# Shaping a nanobody against a stress-response barrel protein

The nanobody covers a mostly helical surface of a stress-response A/B barrel domain-containing protein. The site runs from acidic residues, past a pair of threonines, to a hydrophobic patch where helix meets strands.

Target sequence: MKPIITLFTALLFASCGEEPRKEKTEKQNKTVEENTETEAPKLRHVVLFKFKESSSTEDINLVEEAFNALPSKIDVIKGYEWGMNNSPESLNKDLTHCFLLTFDNEDDRDTYLTHPDHVAFGDIAGPHIADVLVVDYWAK

Starting nanobody: EVQLVESGGGLVQPGRSLTLSCAASGFTISTYVMGWYRQAPGKQRELVAAIYGSAANYADSVKGRFTISRDNAKNSIYLQMNSLRPEDTALYYCAALRALGLGDYWGQGTQVTVSS

Backbone model:
């Protein structure tokens, strides 16, 4: 049981002299990760719908069209997209439609929530909706 | 038990002012979009004003004349109605709205009549 301690690998201190600065400086083009998400935090408002079994294709189309019309009527909506939920693994909870809105801040989301056109959309959509999930978060 | 109780309606002359109050019990108003609606005889109920957080919005027909406000400590909302017109005659309802109208709460309404 002899400790083999006589190996002075002091060359390991070369890590101080070879500081990985070249990785930072040489990868300036790689830092063009134009991650717009990091420039200014955005507030996301995600709405998922489950429609009633009694809702016809025409009823569902009406709701889709009414939601799609909101960005042109409500100027605080800074981003908008939607799509059908195609998540596998039976984890979609029967929520078929997903709408993602982007706001600059909570005040703008609150303006959206109180907007007459948003309230009118609720009157159009509500009769056809069996369930809704809403997720609001600040993008990180 | 959830209740919304409106008060402050009445008969007023054109050009006068009136303040409506709505006291809520059984839930916390700060977590809802709160609104005032009105329904004139033979017409559909229409949104007059809505408030949530720091945001308030108005129907075009009342903008600049009506002001919605909220007092969280009293769990109440108010509608200040200035420069009243005969066209403002209606039954005024307080409402607590959830998105999409799912599970809204409604008051019984208070009558406002604007007549000379």

Numbering is sequential along each chain and follows no antibody scheme. The nanobody's binding loops are CDR1, CDR2 and CDR3. Every structure and outcome here comes from computation, with no affinity measured. Each trial modifies the current lead, meaning the best design so far.

## Trial 1: Y to V at position 52, A to S at position 55

In CDR2, Y52 rests against target D110 and L113, and A55 against D110 and T111. With both replaced, predicted affinity trails that of the current lead.

Both new residues touch target D110 and T114, with S55 hydrogen-bonding to the latter, but their predecessors' contacts with L113 and T111 are gone. Valine may cover this helix too sparsely, although either replacement could be responsible.

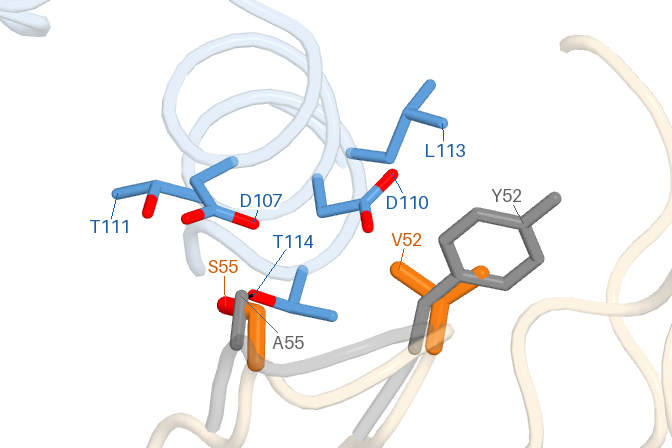
Y to V at 52 and A to S at 55 near target D110 and T114, with old side chains gray, new ones orange and target residues blue. The close-ups each come from a single predicted structure, whose polar contacts are dashed; a bond that most other predictions lack is treated as absent in the text.

## Trial 2: L to F at position 100, L to Y at position 102

In CDR3, L100 nestles among target F49, F121, A125 and V132, while L102 grazes V132. Against the current lead, predicted binding is about a tie.

F100 adds target V47 and G122 and a backbone hydrogen bond with G126, while Y102 brushes I129. Extra contacts need not bring a gain, and the starting design stays.

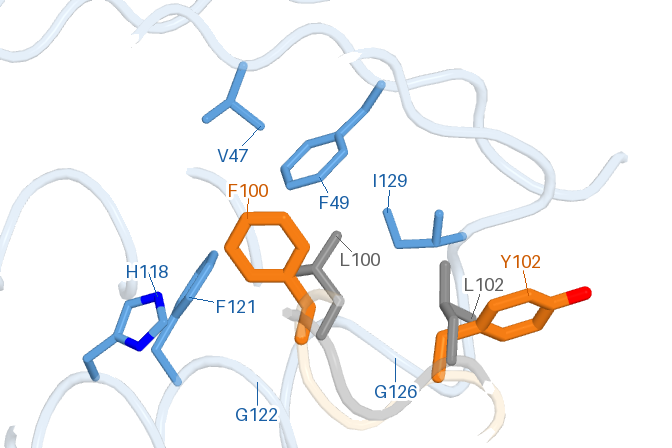
L to F at 100 and L to Y at 102 near target F49, F121 and I129.

## Trial 3: Y to D at position 52, L to F at position 102

Binder Y52 lies on target D110 and L113, and L102 skims V132. Under these replacements, predicted affinity drops sharply.

No reliable pose emerges. Repulsion between the new aspartate and target D110 is a plausible cause.

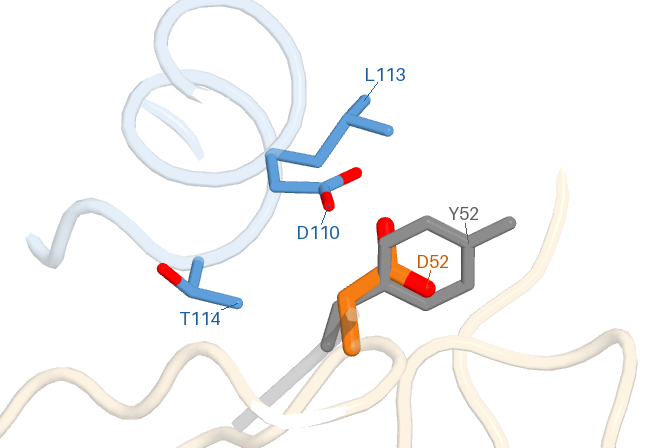
Y to D at 52 near target D110 and L113.

## Trial 4: Y to R at position 52, L to Q at position 102

Again the replacements remove the tyrosine on target D110 and L113 and the leucine near V132. Predicted affinity exceeds the current lead's, and both are carried forward.

R52 keeps the tyrosine's contacts and adds a salt bridge, a pairing of opposite charges, with D110. Q102 hydrogen-bonds to the target backbone at G126 and I129, which a leucine side chain cannot do. Either could explain the gain.

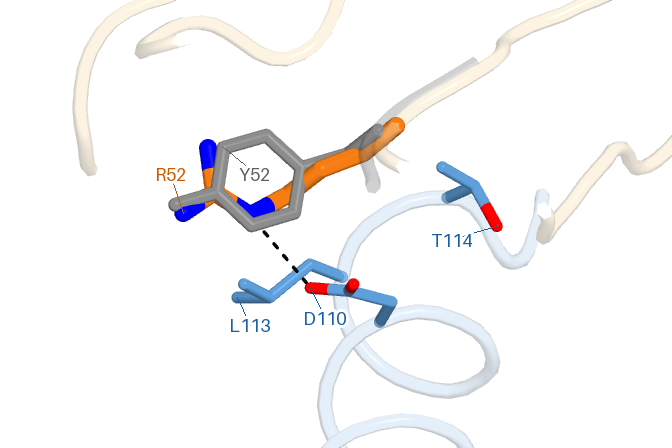
Y to R at 52 near target D110 and L113.

## Trial 5: A to L at position 50, G to Y at position 53

In CDR2, A50 sits against target T114, and G53 just reaches D110. The predicted binding advantage goes heavily to the current lead.

The variant cannot be placed with confidence. Both replacements add bulk close to the helix, so crowding is possible.

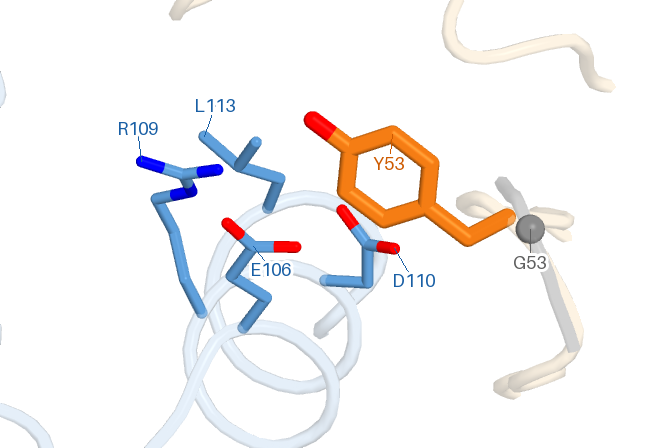
G to Y at 53, overlaid on the earlier pose, near target R109 and D110.

## Trial 6: T to D at position 31, R to Y at position 52

T31 in CDR1 has no lasting target contact, while R52 touches target L113 and pairs with D110. Modelled affinity holds roughly steady, so the current lead stays.

Y52 touches both residues without the salt bridge. Binder S54 gains hydrogen bonds to target D107 and D110, perhaps compensating, while binder D104 approaches the like-charged target D123. The tie cautions against crediting arginine alone for trial 4.

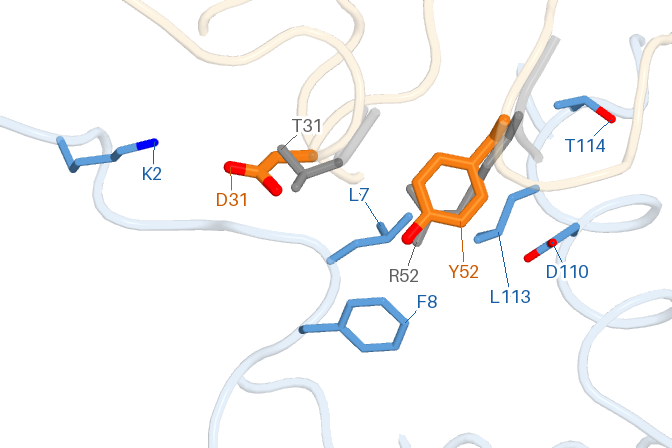
T to D at 31 and R to Y at 52, with target L7, F8, D110 and L113.

## Trial 7: V to W at position 33, R to H at position 52

V33 in CDR1 meets target L113 and T114, and R52 pairs with D110. The variant's expected affinity falls far short of the current lead's.

There is no dependable pose to inspect. Tryptophan may be too large here, and mostly neutral histidine is unlikely to preserve the salt bridge.

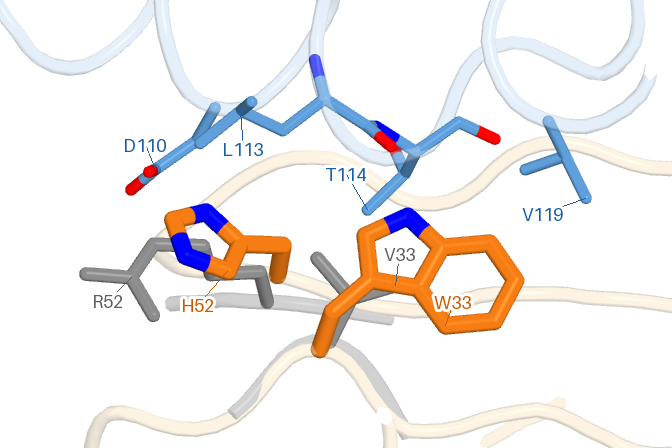
V to W at 33 and R to H at 52, overlaid on the earlier pose, near target D110 and L113.

## Trial 8: I to T at position 51, R to G at position 98

I51 in CDR2 grazes target T114, and R98 in CDR3 has no consistent target partner. In predicted binding, the advantage goes to the variant, which becomes the current lead.

Neither new residue adds a contact. Binder R52 even loses target L113, L100 loses F121, and Q102 loses its hydrogen bond to I129. The contacts do not explain this gain.

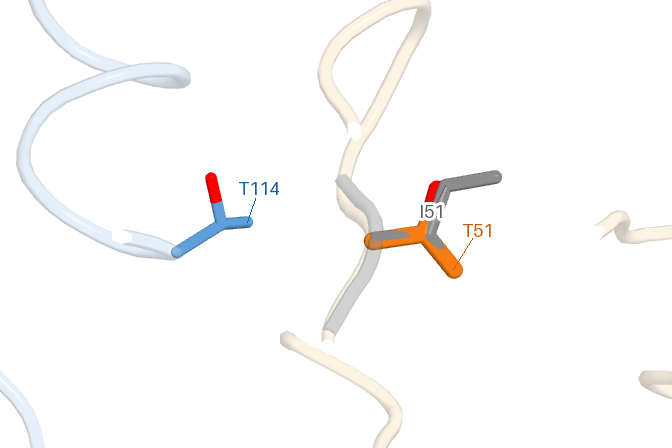
I to T at 51 near target T114.

## Trial 9: T to V at position 51, Y to I at position 58

In CDR2, T51 and Y58 lightly touch target T114 and P116, respectively. Under these replacements, computed affinity goes down.

V51 still grazes T114, but I58 has no stable contact, and binder N57 loses target H115. Other CDR2 residues gain contacts, leaving the cause unclear.

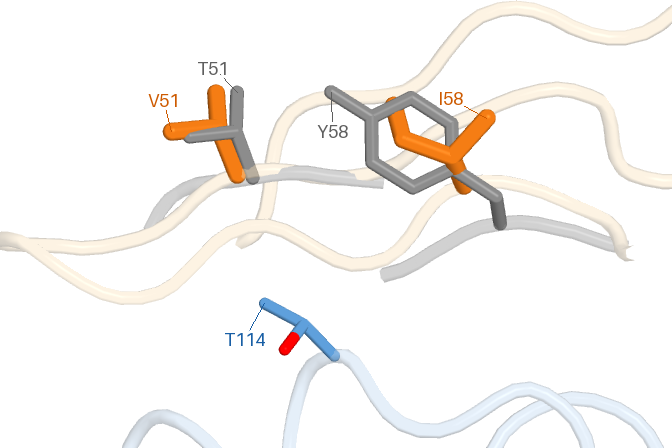
T to V at 51 and Y to I at 58, with target T114.

## Trial 10: V to I at position 33, R to H at position 52

Binder V33 leans on target L113 and T114, while R52 bridges to D110. Predicted affinity trails the current lead's by a wide margin.

I33 retains only L113, and H52 trades the salt bridge for a hydrogen bond. As in trial 7, a larger residue at 33 accompanies histidine, so their effects cannot be separated.

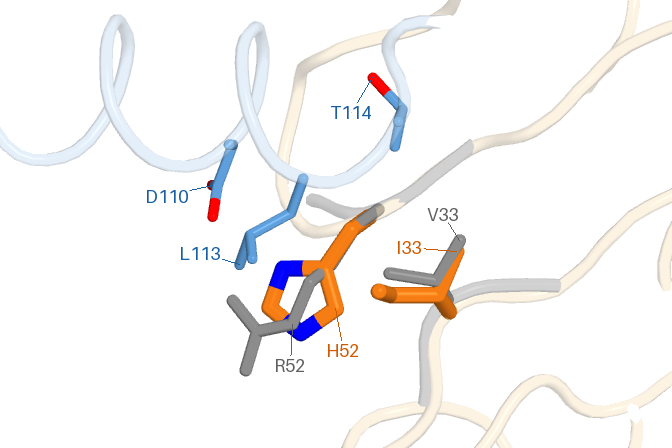
V to I at 33 and R to H at 52 near target D110, L113 and T114.

## Trial 11: N to Y at position 57, Q to L at position 102

N57 in CDR2 hydrogen-bonds to target T114 and the T111 backbone, and touches H115 and P116. Binder Q102 lies against target G122 and G126. Predicted binding strongly favors the current lead over the variant.

The pose shifts, Y57 keeps only P116, and L102 has no lasting contact. Binder L47 and A50 lose target P116 and T114, respectively. Asparagine's short amide may help hold the loop in register.

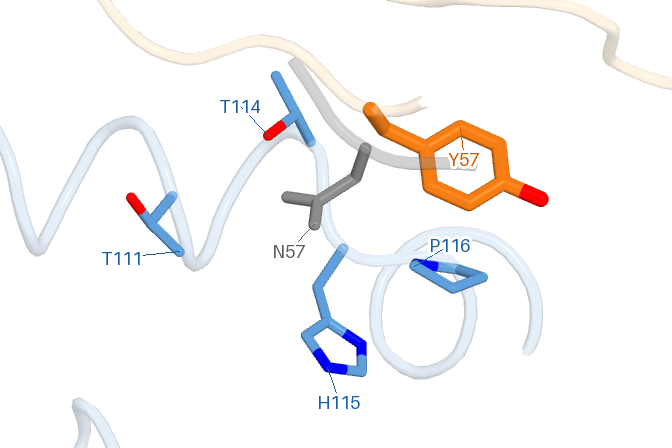
N to Y at 57 near target T111, T114 and P116.

## Trial 12: T to R at position 51, R to E at position 52

Binder T51 skims target T114, and R52 pairs with D110. With both replaced, expected affinity falls steeply.

The pose is uncertain. Like trial 3, this suggests that D110 repels an acid at 52, though the bulky R51 may contribute.

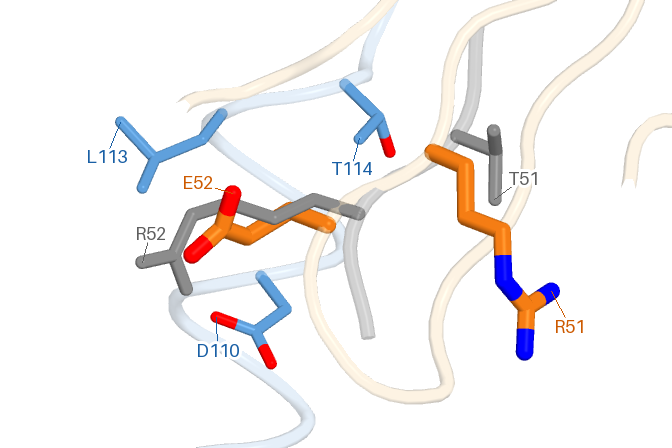
T to R at 51 and R to E at 52 near target D110 and T114.

## Trial 13: S to T at position 30, S to R at position 54

S30 in CDR1 makes no sustained contact, and S54 in CDR2 only brushes target D107. The variant's predicted affinity exceeds the current lead's, and both replacements are kept.

R54 forms a salt bridge with D107 while T30 stays unengaged, making arginine the likelier, though unproven, contributor.

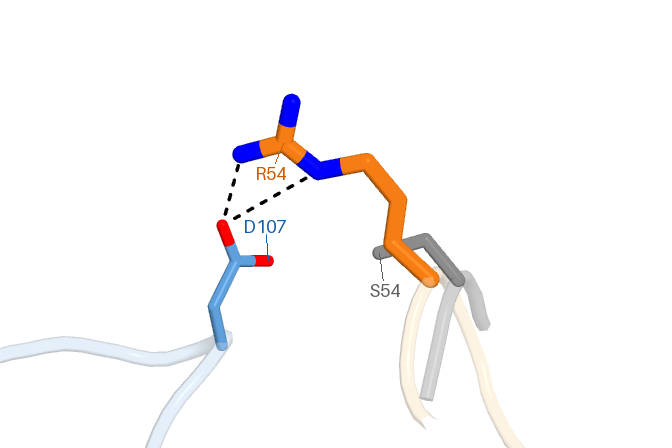
S to R at 54 near target D107.

## Trial 14: L to V at position 97, L to Q at position 100

In CDR3, L97 grazes target V119, and L100 rests on F49 and I129. The current lead holds a large predicted binding advantage over this variant.

V97 loses its contact and Q100 only skims the hydrophobic patch, although binder Y37 gains target V119. A polar amide probably suits this greasy surface poorly, whereas leucine and phenylalanine both fit.

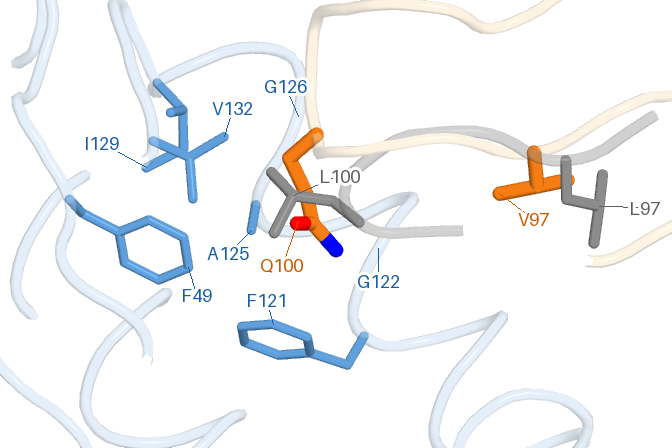
L to V at 97 and L to Q at 100, with target F49, F121 and I129.

## Trial 15: T to I at position 51, R to F at position 52

Binder T51 lightly touches target T114, and R52 bridges to D110. Under these replacements, modelled affinity goes down.

I51 still grazes T114, and F52 covers D110 and L113 without a salt bridge. Since tyrosine is tolerated in trial 6, the cost may lie in phenylalanine's missing hydroxyl or in losing T51.

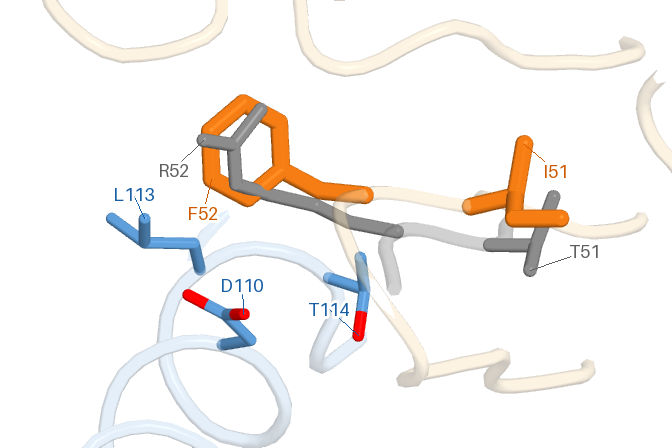
T to I at 51 and R to F at 52 near target D110, L113 and T114.

## Trial 16: T to I at position 51, R to E at position 54

Binder T51 brushes target T114, and R54 pairs with D107. Predicted affinity trails that of the current lead.

I51 keeps the light contact and R52 regains target L113, but E54 disengages. Repulsion from D107 is plausible, though position 51 again confounds the comparison.

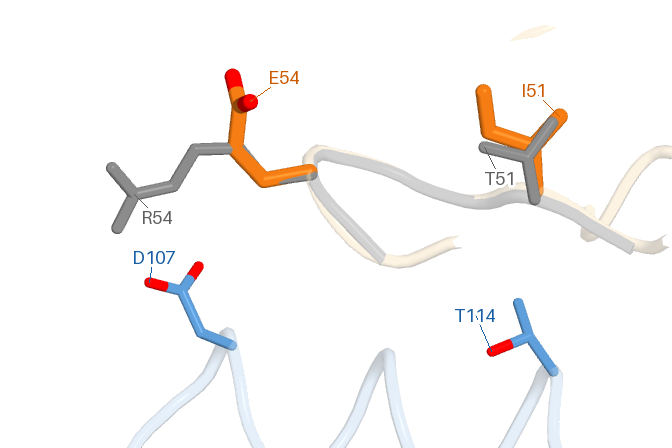
T to I at 51 and R to E at 54 near target D107 and T114.

## The final design and what the target wants

The best design comes from trial 13 and carries T30, T51, R52, R54, G98 and Q102. Its interface is confidently modelled, and its predicted binding is far better than the starting design's.

Final nanobody: EVQLVESGGGLVQPGRSLTLSCAASGFTITTYVMGWYRQAPGKQRELVAATRGRAANYADSVKGRFTISRDNAKNSIYLQMNSLRPEDTALYYCAALGALGQGDYWGQGTQVTVSS

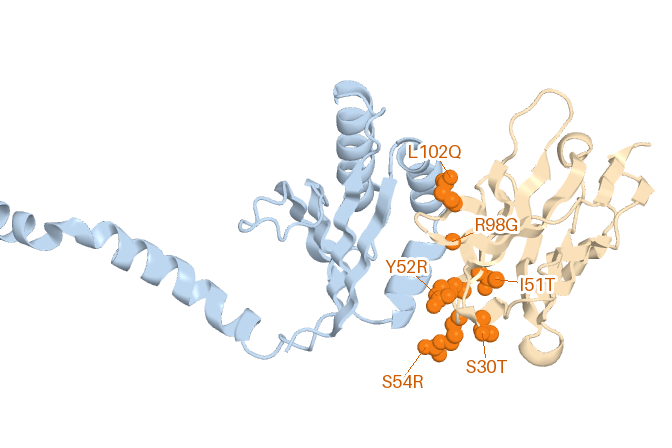
The final complex, with the target pale blue, the binder pale orange and changed side chains as orange spheres.

The predictions favor arginines at binder positions 52 and 54, facing target D110 and D107, though tyrosine also appears workable at 52. Mid-site, they favor compact V33 and A50 against the helix and N57 hydrogen-bonding to target T111 and T114, with framework L47 resting on P116 and V119. In CDR3, they favor a hydrophobic residue at 100 against target F49, and glutamine at 102, which here hydrogen-bonds to the target's G122 backbone. T51 and G98 seem worth keeping, for unclear reasons.

The predictions argue against acids at 52 or 54, extra bulk at 33, 50, 53 or 57, and a polar residue at 100. Because every trial pairs its replacements, each single-position preference remains an inference.